# Mutating a minibinder against an Opitutae cyclic nucleotide-binding domain protein

The target is a cyclic nucleotide-binding domain-containing protein from Opitutae, possibly just one domain of it: MSTTLEDFLHCVPVMTGLDDEAIRFLSNLAKEESYAPGAVIIGEGEPGDRMFFLSAGHVAVVKGQGGPQPMNLARLGPGEFFGEMSLVESVVRSASVVAEDAVTAYTLKGLDFHRLYQHLPMQYGIVMLNLSRDLARRLRALDEKFWHVSH

The starting design is a helical minibinder of 94 residues: SKEELKELKKDVLELLLDVLKEIFMLGFDFKDFLKNVVKELKIRVKKFGNKDFEYLEKLFERYEKEIEDYDGDFKELVKEMIKETKREIKKVEQ

Predicted structure:
Amino acid sequence: MSTTLEDFLHCVPVMTGLDDEAIRFLSNLAKEESYAPGAVIIGEGEPGDRMFFLSAGHVAVVKGQGGPQPMNLARLGPGEFFGEMSLVESVVRSASVVAEDAVTAYTLKGLDFHRLYQHLPMQYGIVMLNLSRDLARRLRALDEKFWHVSH
Amino acid sequence: SKEELKELKKDVLELLLDVLKEIFMLGFDFKDFLKNVVKELKIRVKKFGNKDFEYLEKLFERYEKEIEDYDGDFKELVKEMIKETKREIKKVEQ
């Protein structure tokens, strides 16, 4: 299981370029959490502070849960990520995540990333570089949209 | 078109929301980084010069002041900005 989590952490964009030691460090800090069928793991509108890696069970990604027209946007299973930062795949923003069956997940929090800084400060610098590069890319895409609407 | 302006307003706010969520997740003091992000968005909204976007310029000016003047827990500031930015996105969707 830790090998599978490490493999997915290598694919997370903010972690691009982290070495195996840094990835193992983060993987070993992850906490196991369990959820009963039907549990709301992430509520729509709540600020999140963690990423979830599914090790067992399935979740539904639901927009508008509890509203007049709820919409199932995705179903995720073992080996997949979800959280406030949809770092691997960001198809839907501000959705609820609901357990469809018994779910086991590993979680990483902001405190865990702070521990990376304390332990491997050069590797944390790579995280900061990745954030800056992502921002620059997003701003360029936004500039193109402004231009398109203006012309 | 009105649909294009609506989508563009969402794109601006959603970019900020994504950055706020990333900063909140990472938990380190990104005050200067966040201030620069808000500044860059404000500049673009101002340069666009569309009257329908003036409220976004004012919102980002207020955010800049709040970030500059805040003397409490930075994570709580980001949490409140996430809540407000989500509300603003909902208003655009209506």

The binder lays its first two helices along a largely hydrophobic helical surface of the target, running from Leu131 through Leu135, Leu139 and Leu142 to Phe146, with Arg138, Asp143 and Lys145 alongside. The end of binder helix 1 reaches a pocket around target Met51, Met85 and Phe113, next to the loop carrying Ser86 and Leu87.

Nothing here is measured: every structure and every outcome is a computed prediction. Each mutant is made from, and compared with, the best design so far, which we call the reference.

## 1. Asp11→Thr

Binder Asp11, on helix 1, lies against target Lys145 and forms a salt bridge with it. With threonine here, the complex is predicted to be about as stable as before, so the reference stays.

Thr11 still touches Lys145 but has no charge to pair with it, which suggests that this salt bridge contributes little.

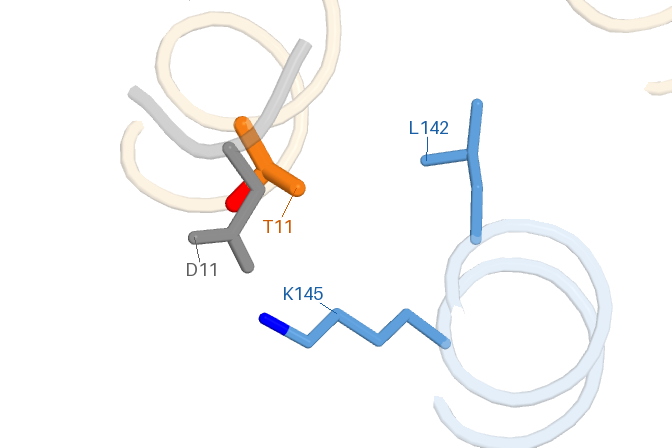
Asp11→Thr beside target Leu142 and Lys145, with the old side chain gray, the new one orange and target residues blue. Throughout, dashed lines are the polar contacts of just the one model drawn; the description keeps to bonds found in a majority of the models.

## 2. Leu15→Asn and Leu26→Ser

Both leucines are on binder helix 1: Leu15 rests on target Arg138 and Leu142, and Leu26 on Phe113, Val127 and Leu131. The double mutant is expected to bind far more weakly than the reference and is dropped.

No reliable bound arrangement emerges. Putting small polar groups against two greasy patches probably costs too much hydrophobic burial, though we cannot divide the blame between them.

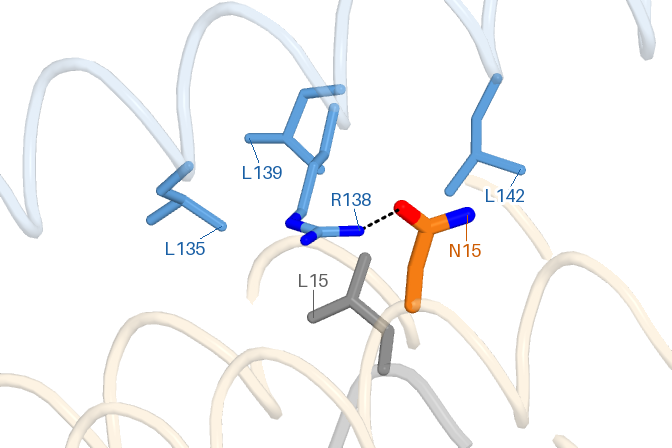
Leu15→Asn, with target Leu135, Arg138, Leu139 and Leu142.

## 3. Glu22→Ala

Binder Glu22, on helix 1, touches target Leu131 and pairs with Arg138, but also lies near the like-charged Asp134. Predicted affinity is essentially maintained, and we keep the reference.

Ala22 only grazes Leu87 and Leu131. Losing the salt bridge may be offset by relief from the repulsion with Asp134.

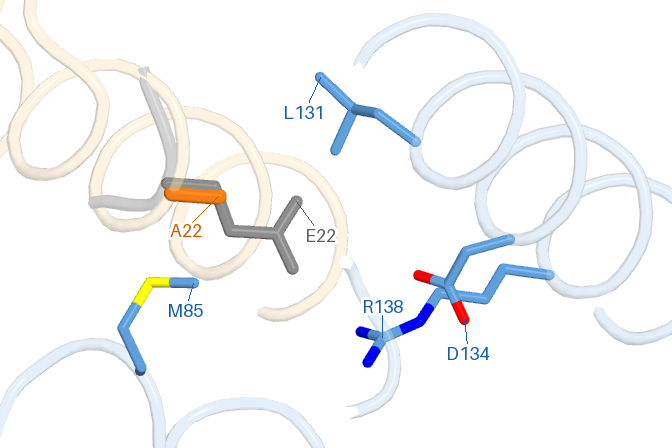
Glu22→Ala, with target Met85, Leu131, Asp134 and Arg138.

## 4. Glu4→Tyr

Near the start of binder helix 1, Glu4 just brushes target His148 and Val149. The tyrosine mutant is predicted to bind about as strongly as the reference and is not retained.

The ring settles against both residues, but this is the rim of the site, where extra contact presumably buries little.

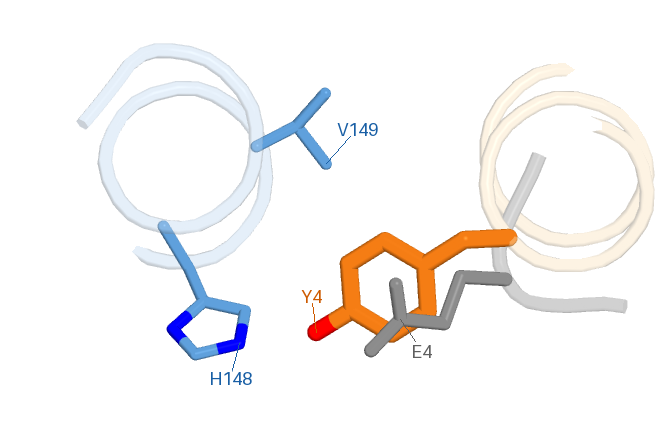
Glu4→Tyr, with target His148 and Val149.

## 5. Arg44→Tyr

Binder Arg44, on helix 2, lies along target Leu139, Asp143 and Phe146 and makes a salt bridge with Asp143. With tyrosine in its place, the modelled complex is much less stable, and the mutation is discarded.

The mutant cannot be placed on the target with confidence. A rigid, neutral ring seems a poor substitute for a long side chain that covers hydrophobic surface and ends in a positive charge.

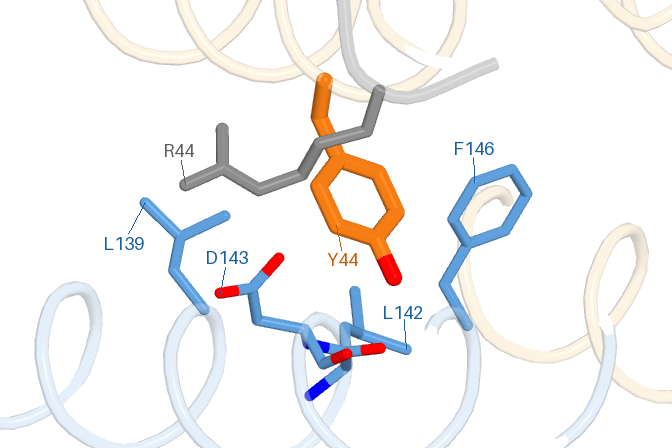
Arg44→Tyr, with target Leu139, Leu142, Asp143 and Phe146.

## 6. Leu26→Phe

Binder Leu26, at the end of helix 1, contacts target Phe113, Val127 and Leu131. This mutant is expected to bind more strongly, and it becomes the reference.

Phe26 keeps Phe113 and Leu131, gives up Val127, and reaches Val14, Met51 and Met85, with a backbone hydrogen bond to Tyr124. Nearby, binder Glu22 gains a hydrogen bond to target Ser86. The larger ring probably fills hydrophobic space that leucine leaves empty.

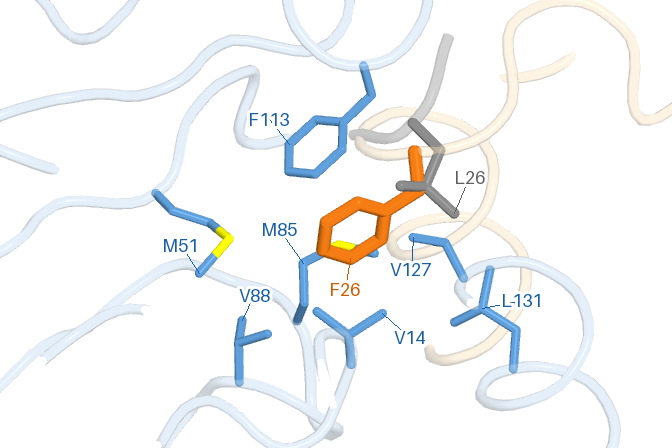
Leu26→Phe among target Val14, Met51, Met85, Val88, Phe113, Val127 and Leu131.

## 7. Glu22→Asp

Binder Glu22 now touches target Met85 and Leu131, hydrogen-bonds to Ser86 and pairs with Arg138, still close to Asp134. Predicted affinity improves with aspartate, and Asp22 joins Phe26 in the reference.

The shorter side chain gives up Arg138 and remains near Asp134. It keeps the bond to Ser86, however, lies against Leu87, and hydrogen-bonds to the backbone of both. Backbone NH groups are good partners for a carboxylate, so this grip on the loop likely explains the gain. It also fits the alanine result, which suggested the salt bridge was expendable.

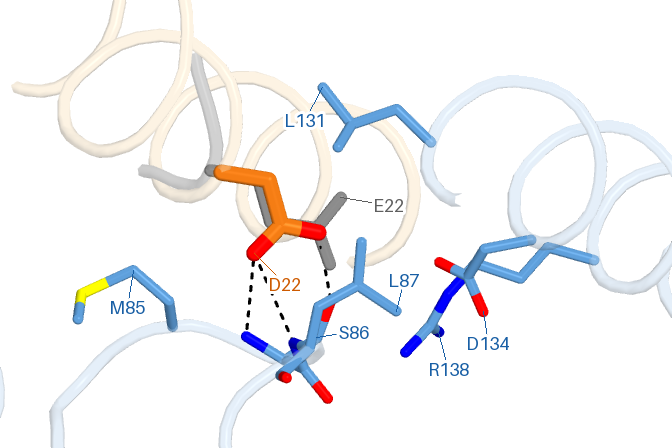
Glu22→Asp, with target Met85, Ser86, Leu87, Leu131, Asp134 and Arg138.

## 8. Met25→Phe and Phe26→Leu

Binder Met25 lies among target Asp49, Arg50, Met51, Met85, Lys109 and Phe113, while its neighbour Phe26 occupies the pocket. The double mutant is predicted to bind less strongly, so neither mutation is kept.

Phe25 preserves the methionine's contacts and adds Gly110, but Leu26 holds only Met85 and Phe113, and binder Asp22 loses its grip on target Leu87. Given mutant 6, the return to leucine is the likelier cause; Phe25 is not tested alone.

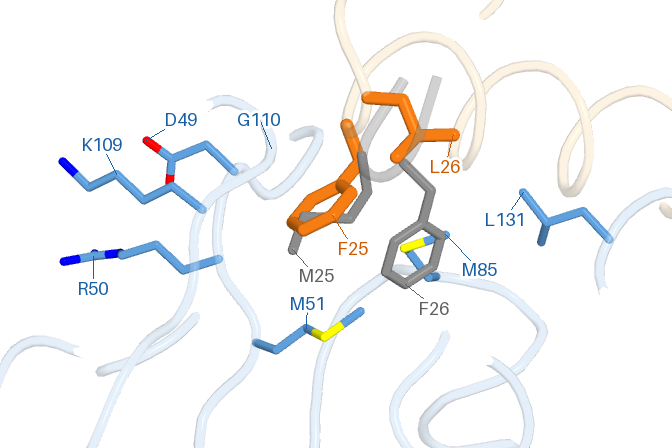
Met25→Phe and Phe26→Leu, with target Asp49, Arg50, Met51, Met85, Lys109, Gly110 and Leu131.

## 9. Phe26→Tyr

Binder Phe26 is surrounded by target Val14, Met51, Met85, Val88, Phe113 and Leu131. Once the ring acquires a hydroxyl, the complex is computed to be less stable, and phenylalanine stays.

Tyr26 keeps much of this packing but loses Met85 and Val88. Binder Met25 also leaves Met85, and Asp22 lets go of target Leu87. The hydroxyl probably fits badly in a nonpolar pocket and nudges the neighbours out of place.

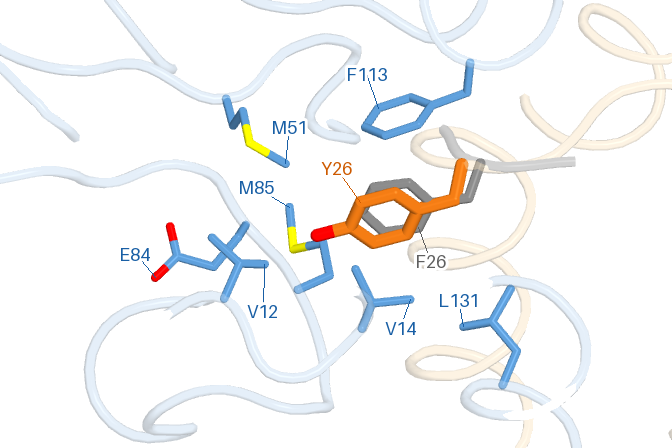
Phe26→Tyr, with target Val14, Met51, Glu84, Met85, Phe113 and Leu131.

## 10. Asp18→Asn and Ile82→Phe

Binder Asp18, on helix 1, touches target Ser86 and Arg138 and forms salt bridges with Arg93 and Arg138. Ile82, on helix 4, rests on target Pro47. We expect weaker binding from this mutant than from the reference, and it is set aside.

Asn18 retains only its packing against Arg138, while Phe82 sits on Pro47 as isoleucine does. The lost salt bridges are the visible difference, but either mutation could be responsible.

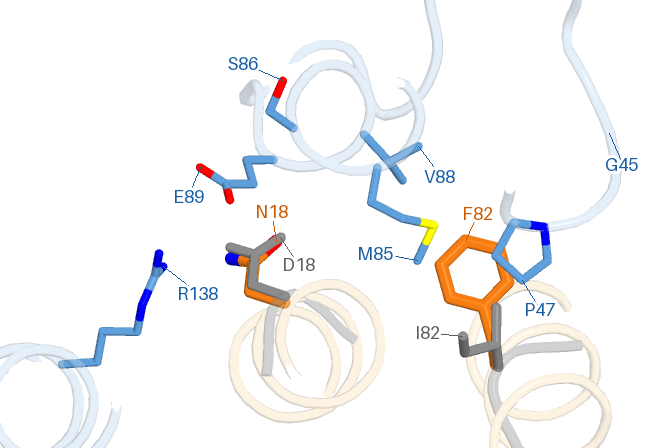
Asp18→Asn and Ile82→Phe, with target Pro47, Met85, Ser86, Val88 and Arg138.

## 11. Phe26→Ile and Phe48→Glu

Binder Phe26 fills the pocket at one end of the site; at the other, Phe48 on helix 2 covers target Phe146 and Val149. Predicted affinity worsens sharply, and the reference stands.

Ile26 touches Met85, Phe113, Val127 and Leu131 but falls short of Val14 and Met51. Glu48 keeps Phe146 and hydrogen-bonds to Ser150, yet leaves Val149. An underfilled pocket and a charge against an aromatic surface could both contribute.

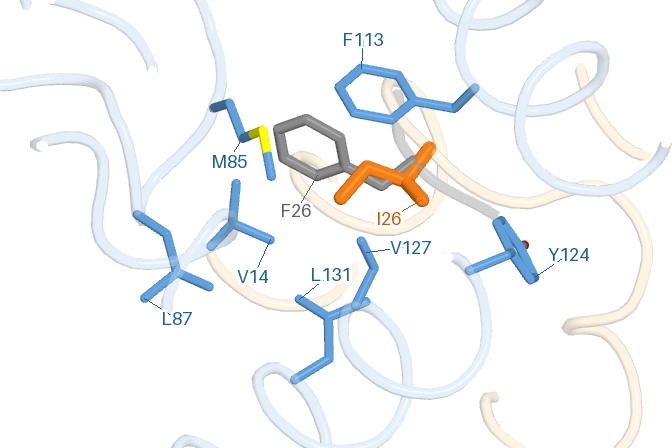
Phe26→Ile, with target Val14, Met85, Phe113, Tyr124, Val127 and Leu131.

## 12. Leu5→Phe

Binder Leu5, early in helix 1, makes only glancing contact with target Val149. The phenylalanine mutant is predicted to bind about as strongly, leaving the reference unchanged.

Phe5 does rest on Val149, but as with Tyr4, a ring at this edge seems to add little.

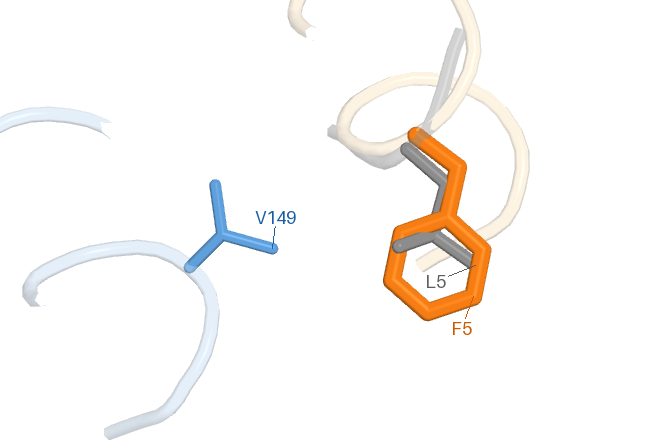
Leu5→Phe beside target Val149.

## 13. Asp18→Ala and Phe48→Leu

Binder Asp18 pairs with target Arg93 and Arg138, and Phe48 lies on target Phe146 and Val149. With both mutations, the complex is predicted to be more stable, and this becomes the reference.

Ala18 hardly reaches Ser86 or Arg138, and Leu48 keeps only Phe146. Elsewhere, binder Asp22 settles against target Ser86 and binder Lys75 against target Asp49, while binder Glu40 leaves target Leu139. These contacts do not clearly explain the gain, and neither mutation is isolated. Alanine's preference for helices may help. The Asp18 salt bridges are evidently dispensable here, so we should be wary of blaming them for mutant 10.

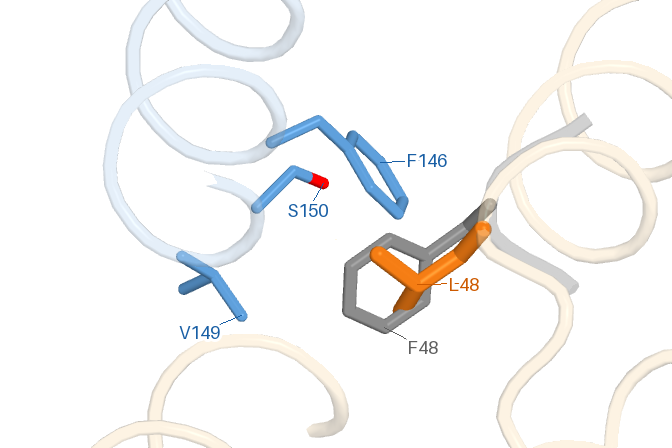
Phe48→Leu, with target Phe146, Val149 and Ser150.

## 14. Arg44→Lys

Binder Arg44 still spans target Leu139, Asp143 and Phe146, pairing with Asp143. The lysine mutant is expected to bind much more weakly than the reference and is not carried forward.

Lys44 keeps the salt bridge and the contact with Phe146, but no longer lies against Leu139 or Asp143. Charge alone is apparently insufficient; arginine's reach and flat guanidinium group probably matter too.

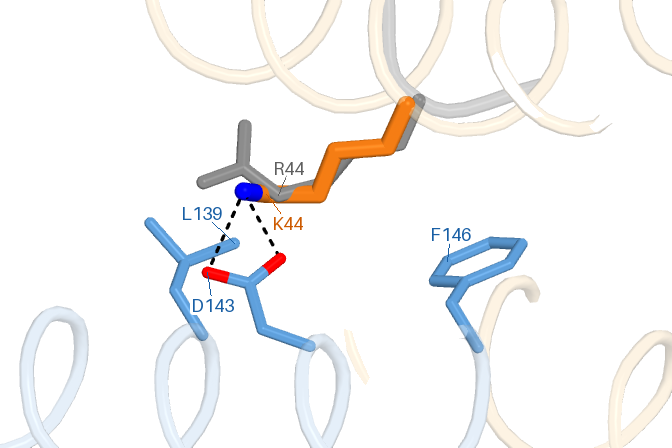
Arg44→Lys, with target Leu139, Asp143 and Phe146.

## 15. Arg44→Trp

Here tryptophan replaces the binder arginine that covers target Leu139 and Phe146 and pairs with Asp143. Predicted affinity falls steeply, so Arg44 remains.

Trp44 touches Leu142 and hydrogen-bonds to Asp143, but loses the salt bridge, Leu139 and Phe146. Binder Val12 also comes away from target Leu142 and Phe146, suggesting that the bulky indole disturbs the packing of helix 1.

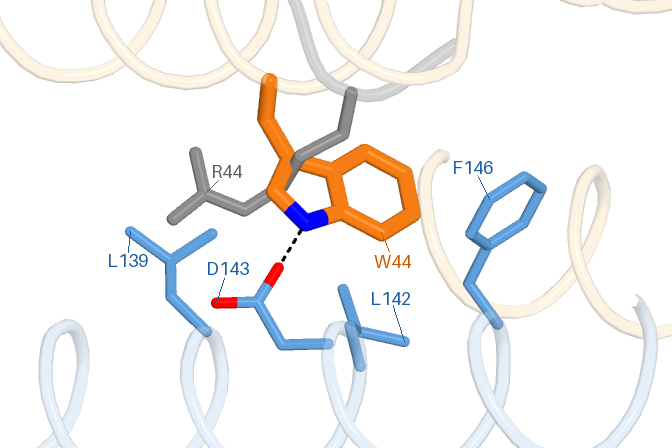
Arg44→Trp, with target Leu139, Leu142, Asp143 and Phe146.

## The final design

The best design is mutant 13, carrying Asp18→Ala, Glu22→Asp, Leu26→Phe and Phe48→Leu: SKEELKELKKDVLELLLAVLKDIFMFGFDFKDFLKNVVKELKIRVKKLGNKDFEYLEKLFERYEKEIEDYDGDFKELVKEMIKETKREIKKVEQ

Its interface is modelled with confidence, and it is predicted to bind far better than the starting design.

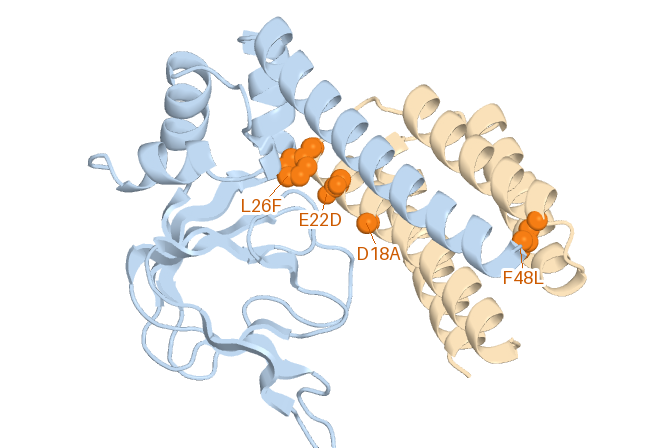
The whole final complex, with the target pale blue, the binder pale orange and the side chains that differ from the start as orange spheres.

## What this target wants from a binder

The predictions favor phenylalanine at binder position 26, in the pocket formed by target Val14, Met51, Met85 and Phe113; leucine and tyrosine both do less well. They favor aspartate at 22, bonded to the backbone of target Ser86 and Leu87. At 44 they strongly favor arginine, which pairs with target Asp143 while covering Leu139 and Phe146; lysine, tyrosine and tryptophan are all costly.

Around these anchors, binder Leu8, Val12, Leu15, Met25, Phe28, Phe30, Phe33 and Val37 supply the modelled hydrophobic contact, though none is tested alone. Ala18 and Leu48 are favored as a pair.

The predictions argue against polar or charged groups on the hydrophobic face, with evidence from Tyr26 and, less directly, the double mutants involving positions 15, 26 and 48. They offer little reward for aromatic rings at rim positions 4 and 5, or for preserving the starting salt bridges at 11, 18 and 22.